Student: The target is an actinomycete protein of the polyketide cyclase/dehydrase and lipid transport family. Its site spans strands, helices and loops, mixing hydrophobic and polar side chains.

Target sequence: MPKNLEATVDILAAPERVWQIVSDLSRMPEFSPMTRKMIPLGTPKAGTWTVNWNKDGWKVWPTSSRIVRFEPEREFAFRMNENGTTWSFTLEPIANGTRLTERRDVSAGVRWPVRKVIDTVLGGEPAFEENLLDGMKKTLAAIKAAAEAA

Starting nanobody: QVQLVESGGGLVQPGGSLRLSCAASGSDISDYSLGWYRQAPGKQRELVAHILIVGVTNYADSVKGRFTISRDNAKNTVYLQMNSLKPEDTAVYYCNEYVALGGPGGTKPVLGGGSWGQGTQVTVSS

Here is the predicted structure of the unmutated complex.
Amino acid sequence: MPKNLEATVDILAAPERVWQIVSDLSRMPEFSPMTRKMIPLGTPKAGTWTVNWNKDGWKVWPTSSRIVRFEPEREFAFRMNENGTTWSFTLEPIANGTRLTERRDVSAGVRWPVRKVIDTVLGGEPAFEENLLDGMKKTLAAIKAAAEAA
Amino acid sequence: QVQLVESGGGLVQPGGSLRLSCAASGSDISDYSLGWYRQAPGKQRELVAHILIVGVTNYADSVKGRFTISRDNAKNTVYLQMNSLKPEDTAVYYCNEYVALGGPGGTKPVLGGGSWGQGTQVTVSS
């Protein structure tokens, strides 16, 4: 059974600064090396679709998502159409900055074809989820570095 | 889970055209990204074309400029228009959901992860 994933980092920057970075989809390639582009189809807000161009080595492929929550300085969340998962960045003010949490929410379940591929091709859900969690931590570290560099 | 049935295959000469159809039942295709796949004898199944829910399309290099994927949500059907057919296009063609793994920065393509139908045979021969 796939499970919810979560990673957190504390950033020495105000929630406004962290929000400006996290919500700027044009900067997603800086934080996620497997992202070539993330293109909103209109002004980013709840209901806006995105087209995501992904890269892994020589392979490039498109996916789509829908922004489901876009709450300035609080939360940015989107649902991936091609697997049914919801991803979010949640900002919490703390004494000396911002606590940024990235989550994968699978409470609605992962689409059956995705589950079968995980089980048969990728060595089962634990191995796949460990790789995802590592990527989430790298993304958070990159966002932290960008926010603190100002 | 959506159920998909392929049709429209046949025997055609090189340079000819065929239009494949993928009829869906059990769910509304407007909720899915969908793809056409093919498997030639002795070869692995490969993605030929796909269309995202928002209408963006992508093609394998070997068919780019010759094949067109489209959908008609009112008929609950996905199409593959195949023009300028070559003997190398000979294969059984399948329709399936297009799915991707991971999330931001971690998405990977999937080759043939769902239940497969019987497919439709396309033969390009002089």

Tutor: The structures and binding effects here are computed, so however plausible, none is a measurement. Replacements are always in the binder, and numbering is sequential along each chain rather than by an antibody scheme.

Student: What does valine 110 to leucine, in CDR3, do to the interaction?

Tutor: Nothing notable is predicted. Leucine keeps the contact with target Val117 and adds Val114, to no evident benefit. The starting design remains the running best.

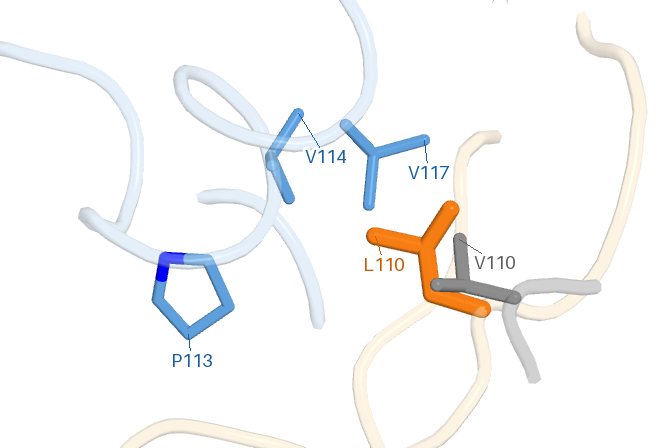
Valine 110 to leucine, with the old side chain gray, the new one orange, and target Pro113, Val114 and Val117 blue. Throughout, dashed lines are the polar contacts of just the one model drawn; a bond that most other predictions lack is treated as absent in the text.

Student: Before I order glycine 102 to valine, in CDR3, does it hurt binding?

Tutor: No, it's predicted to be neutral, and isn't kept. A backbone hydrogen bond to target Asn83 gives way to packing against Met80, which may compensate.

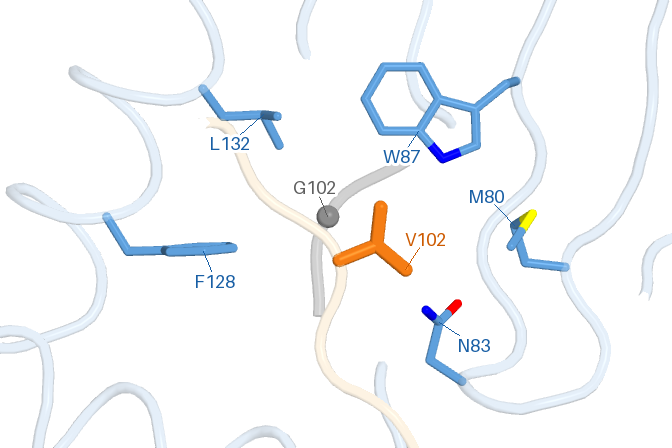
Glycine 102 to valine, near target Met80 and Asn83.

Student: True or false: valine 54 to proline in CDR2, with lysine 108 to arginine in CDR3, boosts affinity.

Tutor: True, predicted affinity rises, and both carry forward. Proline retains target Leu41 and Trp49 and adds Ser64, while arginine lies against target Trp61, which lysine only grazes. Binder Pro104 also gains a backbone hydrogen bond to target Thr35. Either replacement could be responsible.

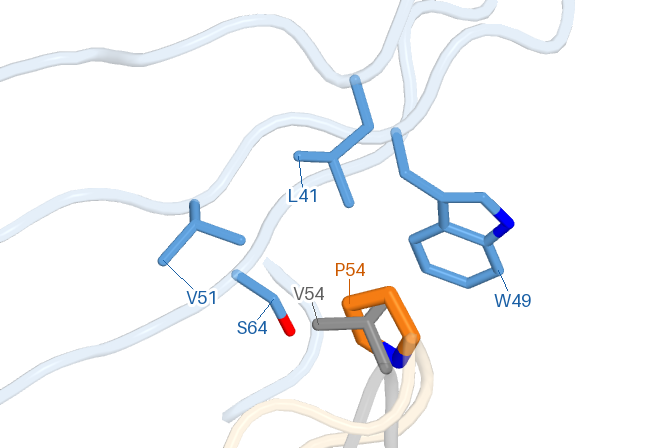
Valine 54 to proline, beside target Leu41, Trp49 and Ser64.

Student: Is binding lower or higher after proline 104 to glycine and glycine 114 to alanine, both in CDR3?

Tutor: Lower, as modelled. Alanine reaches target Trp112, but proline's packing against target Phe78 and Trp87 disappears, along with its backbone hydrogen bonds. Losing a rigid ring beside those aromatics probably outweighs the gain.

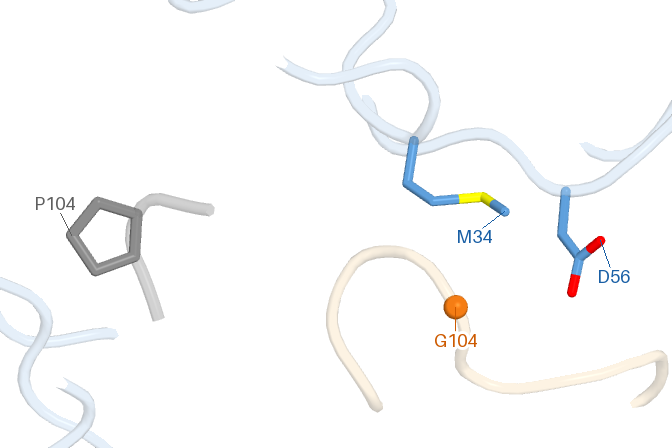
Proline 104 to glycine near target Met34 and Asp56, with the old binder overlaid on the new pose.

Student: With glutamate 97 to asparagine and tyrosine 98 to alanine, in CDR3, is the binder stronger or weaker than the running best?

Tutor: Much weaker, by prediction. Uncharged asparagine touches target Pro113 but forfeits the salt bridge to Arg111. Alanine loses tyrosine's hydrogen bond to the target's Pro62 backbone and most contact with Glu82. This trial can't separate those costs.

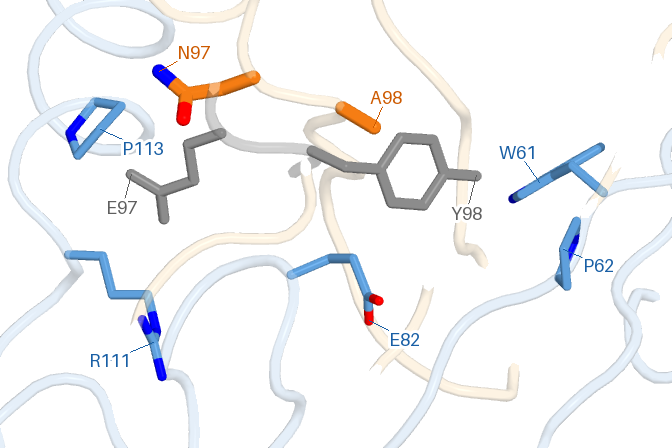
Glutamate 97 to asparagine and tyrosine 98 to alanine, with target Pro62, Glu82 and Arg111.

Student: What do isoleucine 53 to valine and valine 56 to phenylalanine, in CDR2, do to the interaction?

Tutor: The modelled interaction holds, and neither is kept. Position 53 retains target Trp49 but loses Asn81, while phenylalanine extends from target Val51 to Trp53 and Pro62. The changes may cancel.

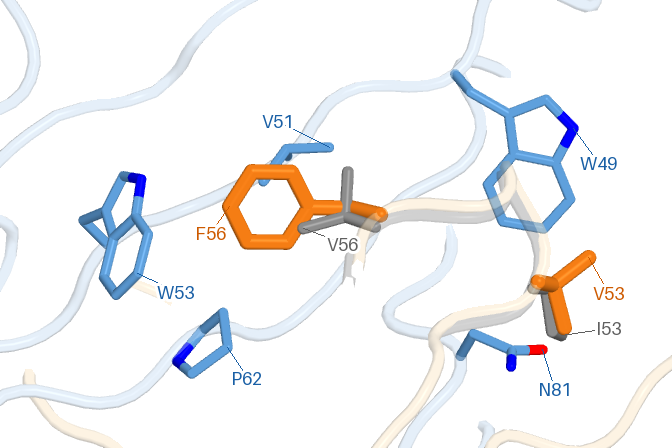
Isoleucine 53 to valine and valine 56 to phenylalanine, with target Trp49, Val51 and Trp53.

Student: Before I order leucine 52 to asparagine, in CDR2, does it hurt?

Tutor: Yes, predicted binding suffers badly. Leucine covers target Pro62, Thr63 and Ser64; asparagine keeps only Ser64, and several CDR3 hydrogen bonds vanish too. This strand seems to need a hydrophobic partner.

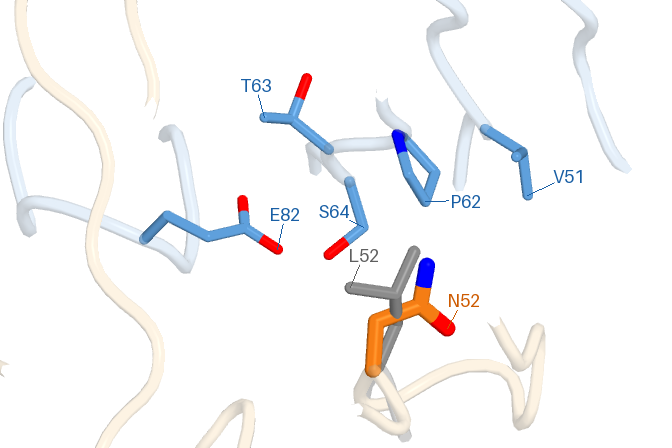
Leucine 52 to asparagine, beside target Pro62, Thr63 and Ser64.

Student: True or false: valine 56 to threonine with tyrosine 98 to arginine raises affinity.

Tutor: False; computed affinity stays level, so the running best stands. Threonine, shaped like valine, still meets target Val51. Arginine loses tyrosine's hydrogen bond to target Pro62, suggesting that bond is dispensable.

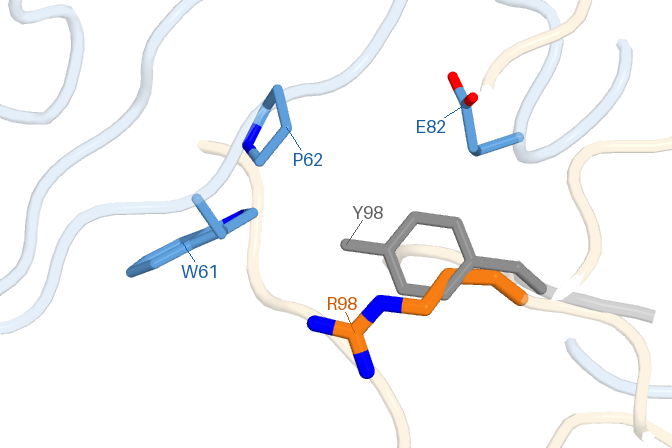
Tyrosine 98 to arginine, with target Trp61, Pro62 and Glu82.

Student: Is binding lower or higher after glycine 106 to isoleucine, in CDR3?

Tutor: Higher, by prediction, making this the running best. Glycine only brushes target Met34, whereas isoleucine nestles against Met34, Asn131, Leu132 and Gly135. Its branched hydrocarbon probably fills unused, largely nonpolar space.

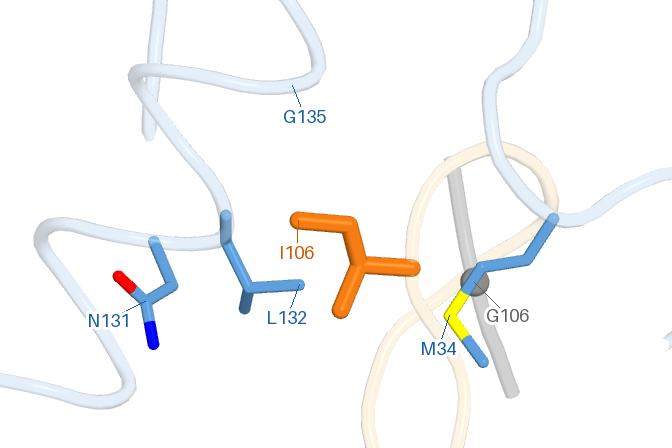
Glycine 106 to isoleucine, among target Met34, Asn131, Leu132 and Gly135.

Student: Does serine 33 to lysine in CDR1, with arginine 108 to histidine, make a stronger or weaker binder?

Tutor: Weaker, as modelled. Little serine hydrogen-bonds to target Glu82; lysine, despite its complementary charge, rests against Asn81 instead. Position 108 exchanges target Phe128 for Leu122. Either could account for the drop.

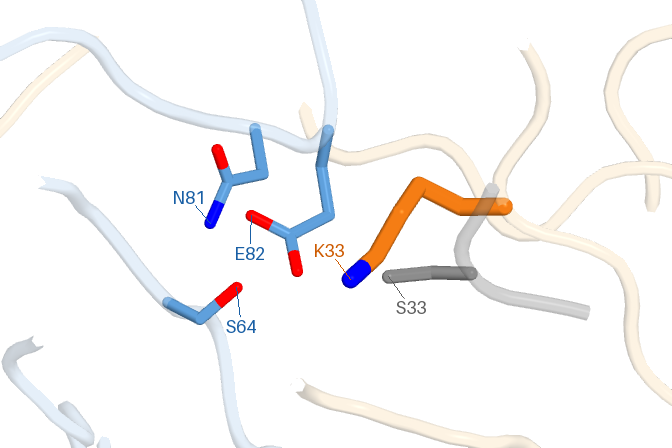
Serine 33 to lysine, near target Asn81 and Glu82.

Student: What does glycine 102 to asparagine do to the interaction?

Tutor: It greatly loosens the predicted interaction. The backbone hydrogen bond to target Asn83 goes, leaving only glancing contacts. Valine loses that bond without penalty in an earlier design, so the trouble may be an unpartnered polar amide in mostly hydrophobic surroundings.

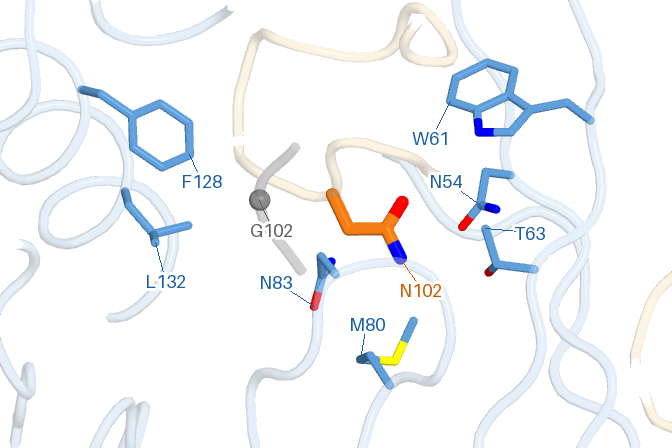
Glycine 102 to asparagine, among target Trp61, Met80, Asn83 and Phe128.

Student: Before I order glycine 105 to proline with isoleucine 106 to glycine, does that CDR3 pair hurt?

Tutor: No, it's expected to be neutral, and isn't kept. Isoleucine's packing and glycine's backbone bond to target Met34 go. However, proline meets target Met28, Thr35, Met38 and Asn52, and the new glycine hydrogen-bonds to target Ser32 and Thr35, apparently a comparable fit.

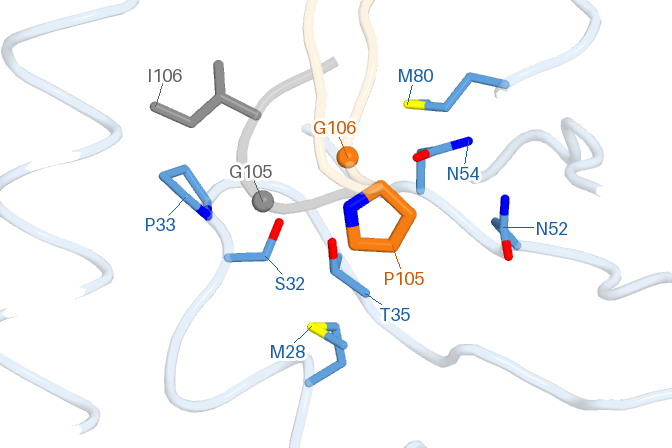
Glycine 105 to proline and isoleucine 106 to glycine near target Met28, Ser32 and Thr35, with the old binder overlaid on the new pose.

Student: True or false: leucine 101 to arginine with proline 109 to glutamine, in CDR3, boosts affinity.

Tutor: False; predicted affinity stays level, and neither carries forward. Arginine loses target Val117 and Ile118 but keeps Leu122 and Phe128, perhaps through its hydrocarbon stem. Glutamine, like proline, leans on target Trp61.

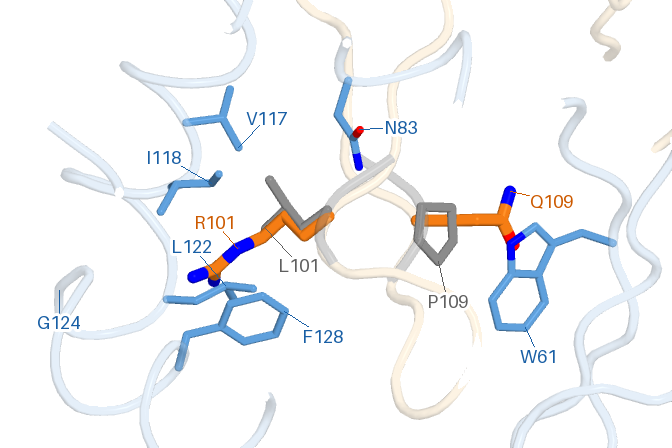
Leucine 101 to arginine and proline 109 to glutamine, with target Trp61, Leu122 and Phe128.

Student: Is binding lower or higher after tyrosine 98 to serine and glycine 113 to alanine, in CDR3?

Tutor: Lower, by prediction. Alanine gains target Pro113, but serine loses the bond to target Pro62 and scarcely reaches Glu82. Both trials that shrink position 98 fare worse while the arginine trial holds, so size may matter, though none isolates it.

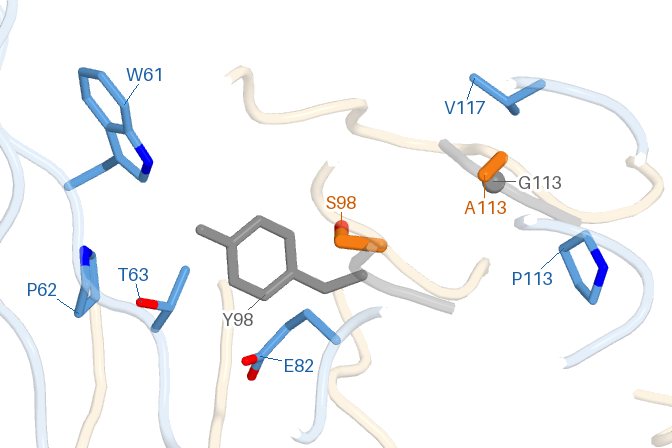
Tyrosine 98 to serine and glycine 113 to alanine, with target Pro62, Glu82 and Pro113.

Student: Is threonine 57 to valine plus asparagine 58 to isoleucine, in CDR2, stronger or weaker than the running best?

Tutor: Far weaker, as computed. Position 57 loses its faint touch on target Trp53, and position 58 keeps Trp53 but loses Pro62. Neighbouring contacts rearrange, though these changes don't readily explain so large a drop.

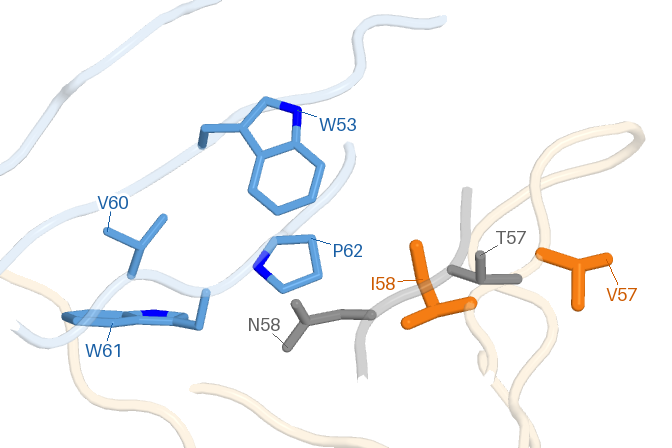
Threonine 57 to valine and asparagine 58 to isoleucine, near target Trp53 and Pro62.

Student: What do valine 56 to tyrosine and proline 104 to asparagine do to the interaction?

Tutor: They loosen it sharply in the prediction. Tyrosine preserves contact with target Val51 and Trp53. Asparagine abandons target Phe78, Trp87 and the hydrogen bond to Thr35, making it the likelier cause.

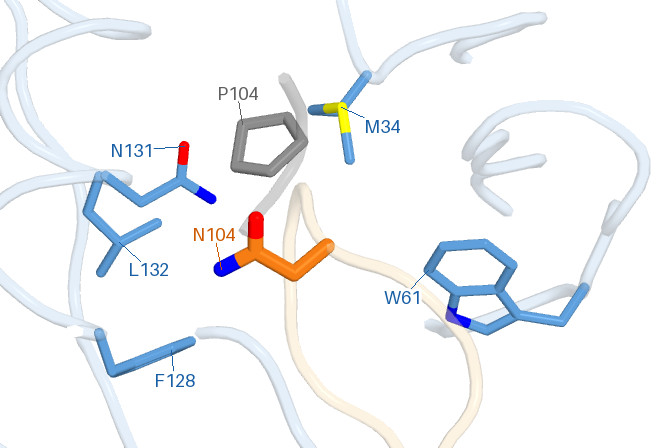
Proline 104 to asparagine near target Met34 and Leu132, with the old binder overlaid on the new pose.

Student: Before I order proline 104 to tyrosine with threonine 107 to aspartate, in CDR3, do they hurt?

Tutor: Yes, modelled binding suffers greatly, and the pose shifts. Tyrosine, perhaps too large for proline's aromatic niche, sits against target Gly135 instead. Charged aspartate loses threonine's contacts with target Asn54 and Trp61.

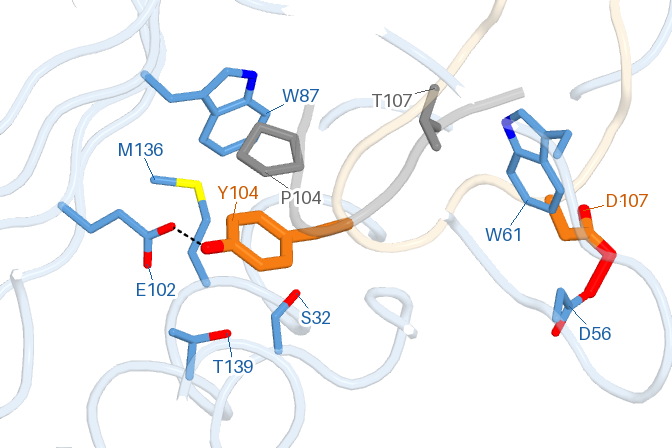
Proline 104 to tyrosine and threonine 107 to aspartate near target Trp61 and Trp87, with the old binder overlaid on the new pose.

Student: True or false: isoleucine 53 to proline with threonine 107 to valine raises affinity.

Tutor: True, predicted affinity goes up, and both are kept. Proline retains target Trp49 while releasing Asn81, which now hydrogen-bonds to the binder's Asp31 backbone. Valine keeps target Asn54 and Trp61. Proline may stiffen CDR2, and valine may better suit the tryptophan ring, but neither is tested alone.

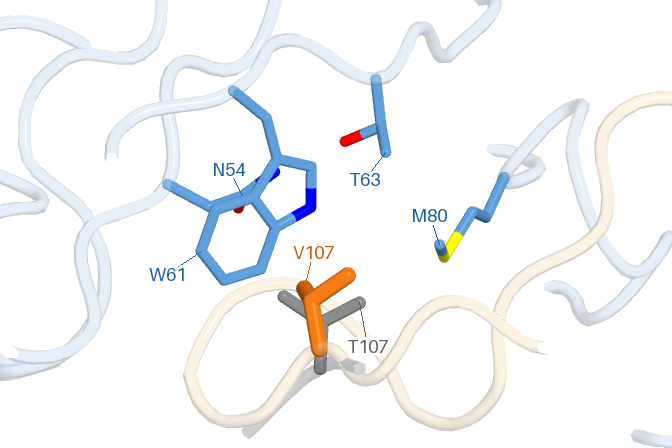
Threonine 107 to valine, beside target Asn54 and Trp61.

Student: Which design is best overall?

Tutor: The one carrying Pro53, Pro54, Ile106, Val107 and Arg108. It is predicted to bind far better than the start, with a confidently modelled interface.

Final sequence: QVQLVESGGGLVQPGGSLRLSCAASGSDISDYSLGWYRQAPGKQRELVAHILPPGVTNYADSVKGRFTISRDNAKNTVYLQMNSLKPEDTAVYYCNEYVALGGPGIVRPVLGGGSWGQGTQVTVSS

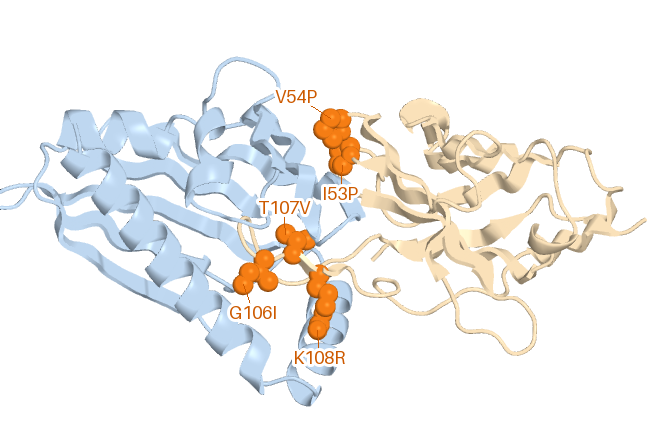
The final complex, with the target pale blue, the binder pale orange, and side chains that differ from the start as orange spheres.

Student: What does this target want from a binder?

Tutor: The predictions favor well-fitted hydrophobic side chains. Binder Leu52 covers the target strand around Pro62, binder Pro104 meets target Phe78 and Trp87, and binder Ile106 lies by target Met34 and Leu132, although proline 105 with glycine 106 does about as well. Binder prolines 53 and 54, Val107 and Arg108 are also favored, on evidence from paired replacements only.

Around that packing, they favor keeping the polar links: binder Glu97 to target Arg111, binder Ser33 to target Glu82, and the CDR3 backbone to target Glu82 and Asn83. Binder positions 56, 101, 109 and 110 show some tolerance. The predictions argue against asparagine at binder positions 52 or 102, and, from paired trials, against replacing Pro104, shrinking Tyr98, or making 57 and 58 hydrophobic together.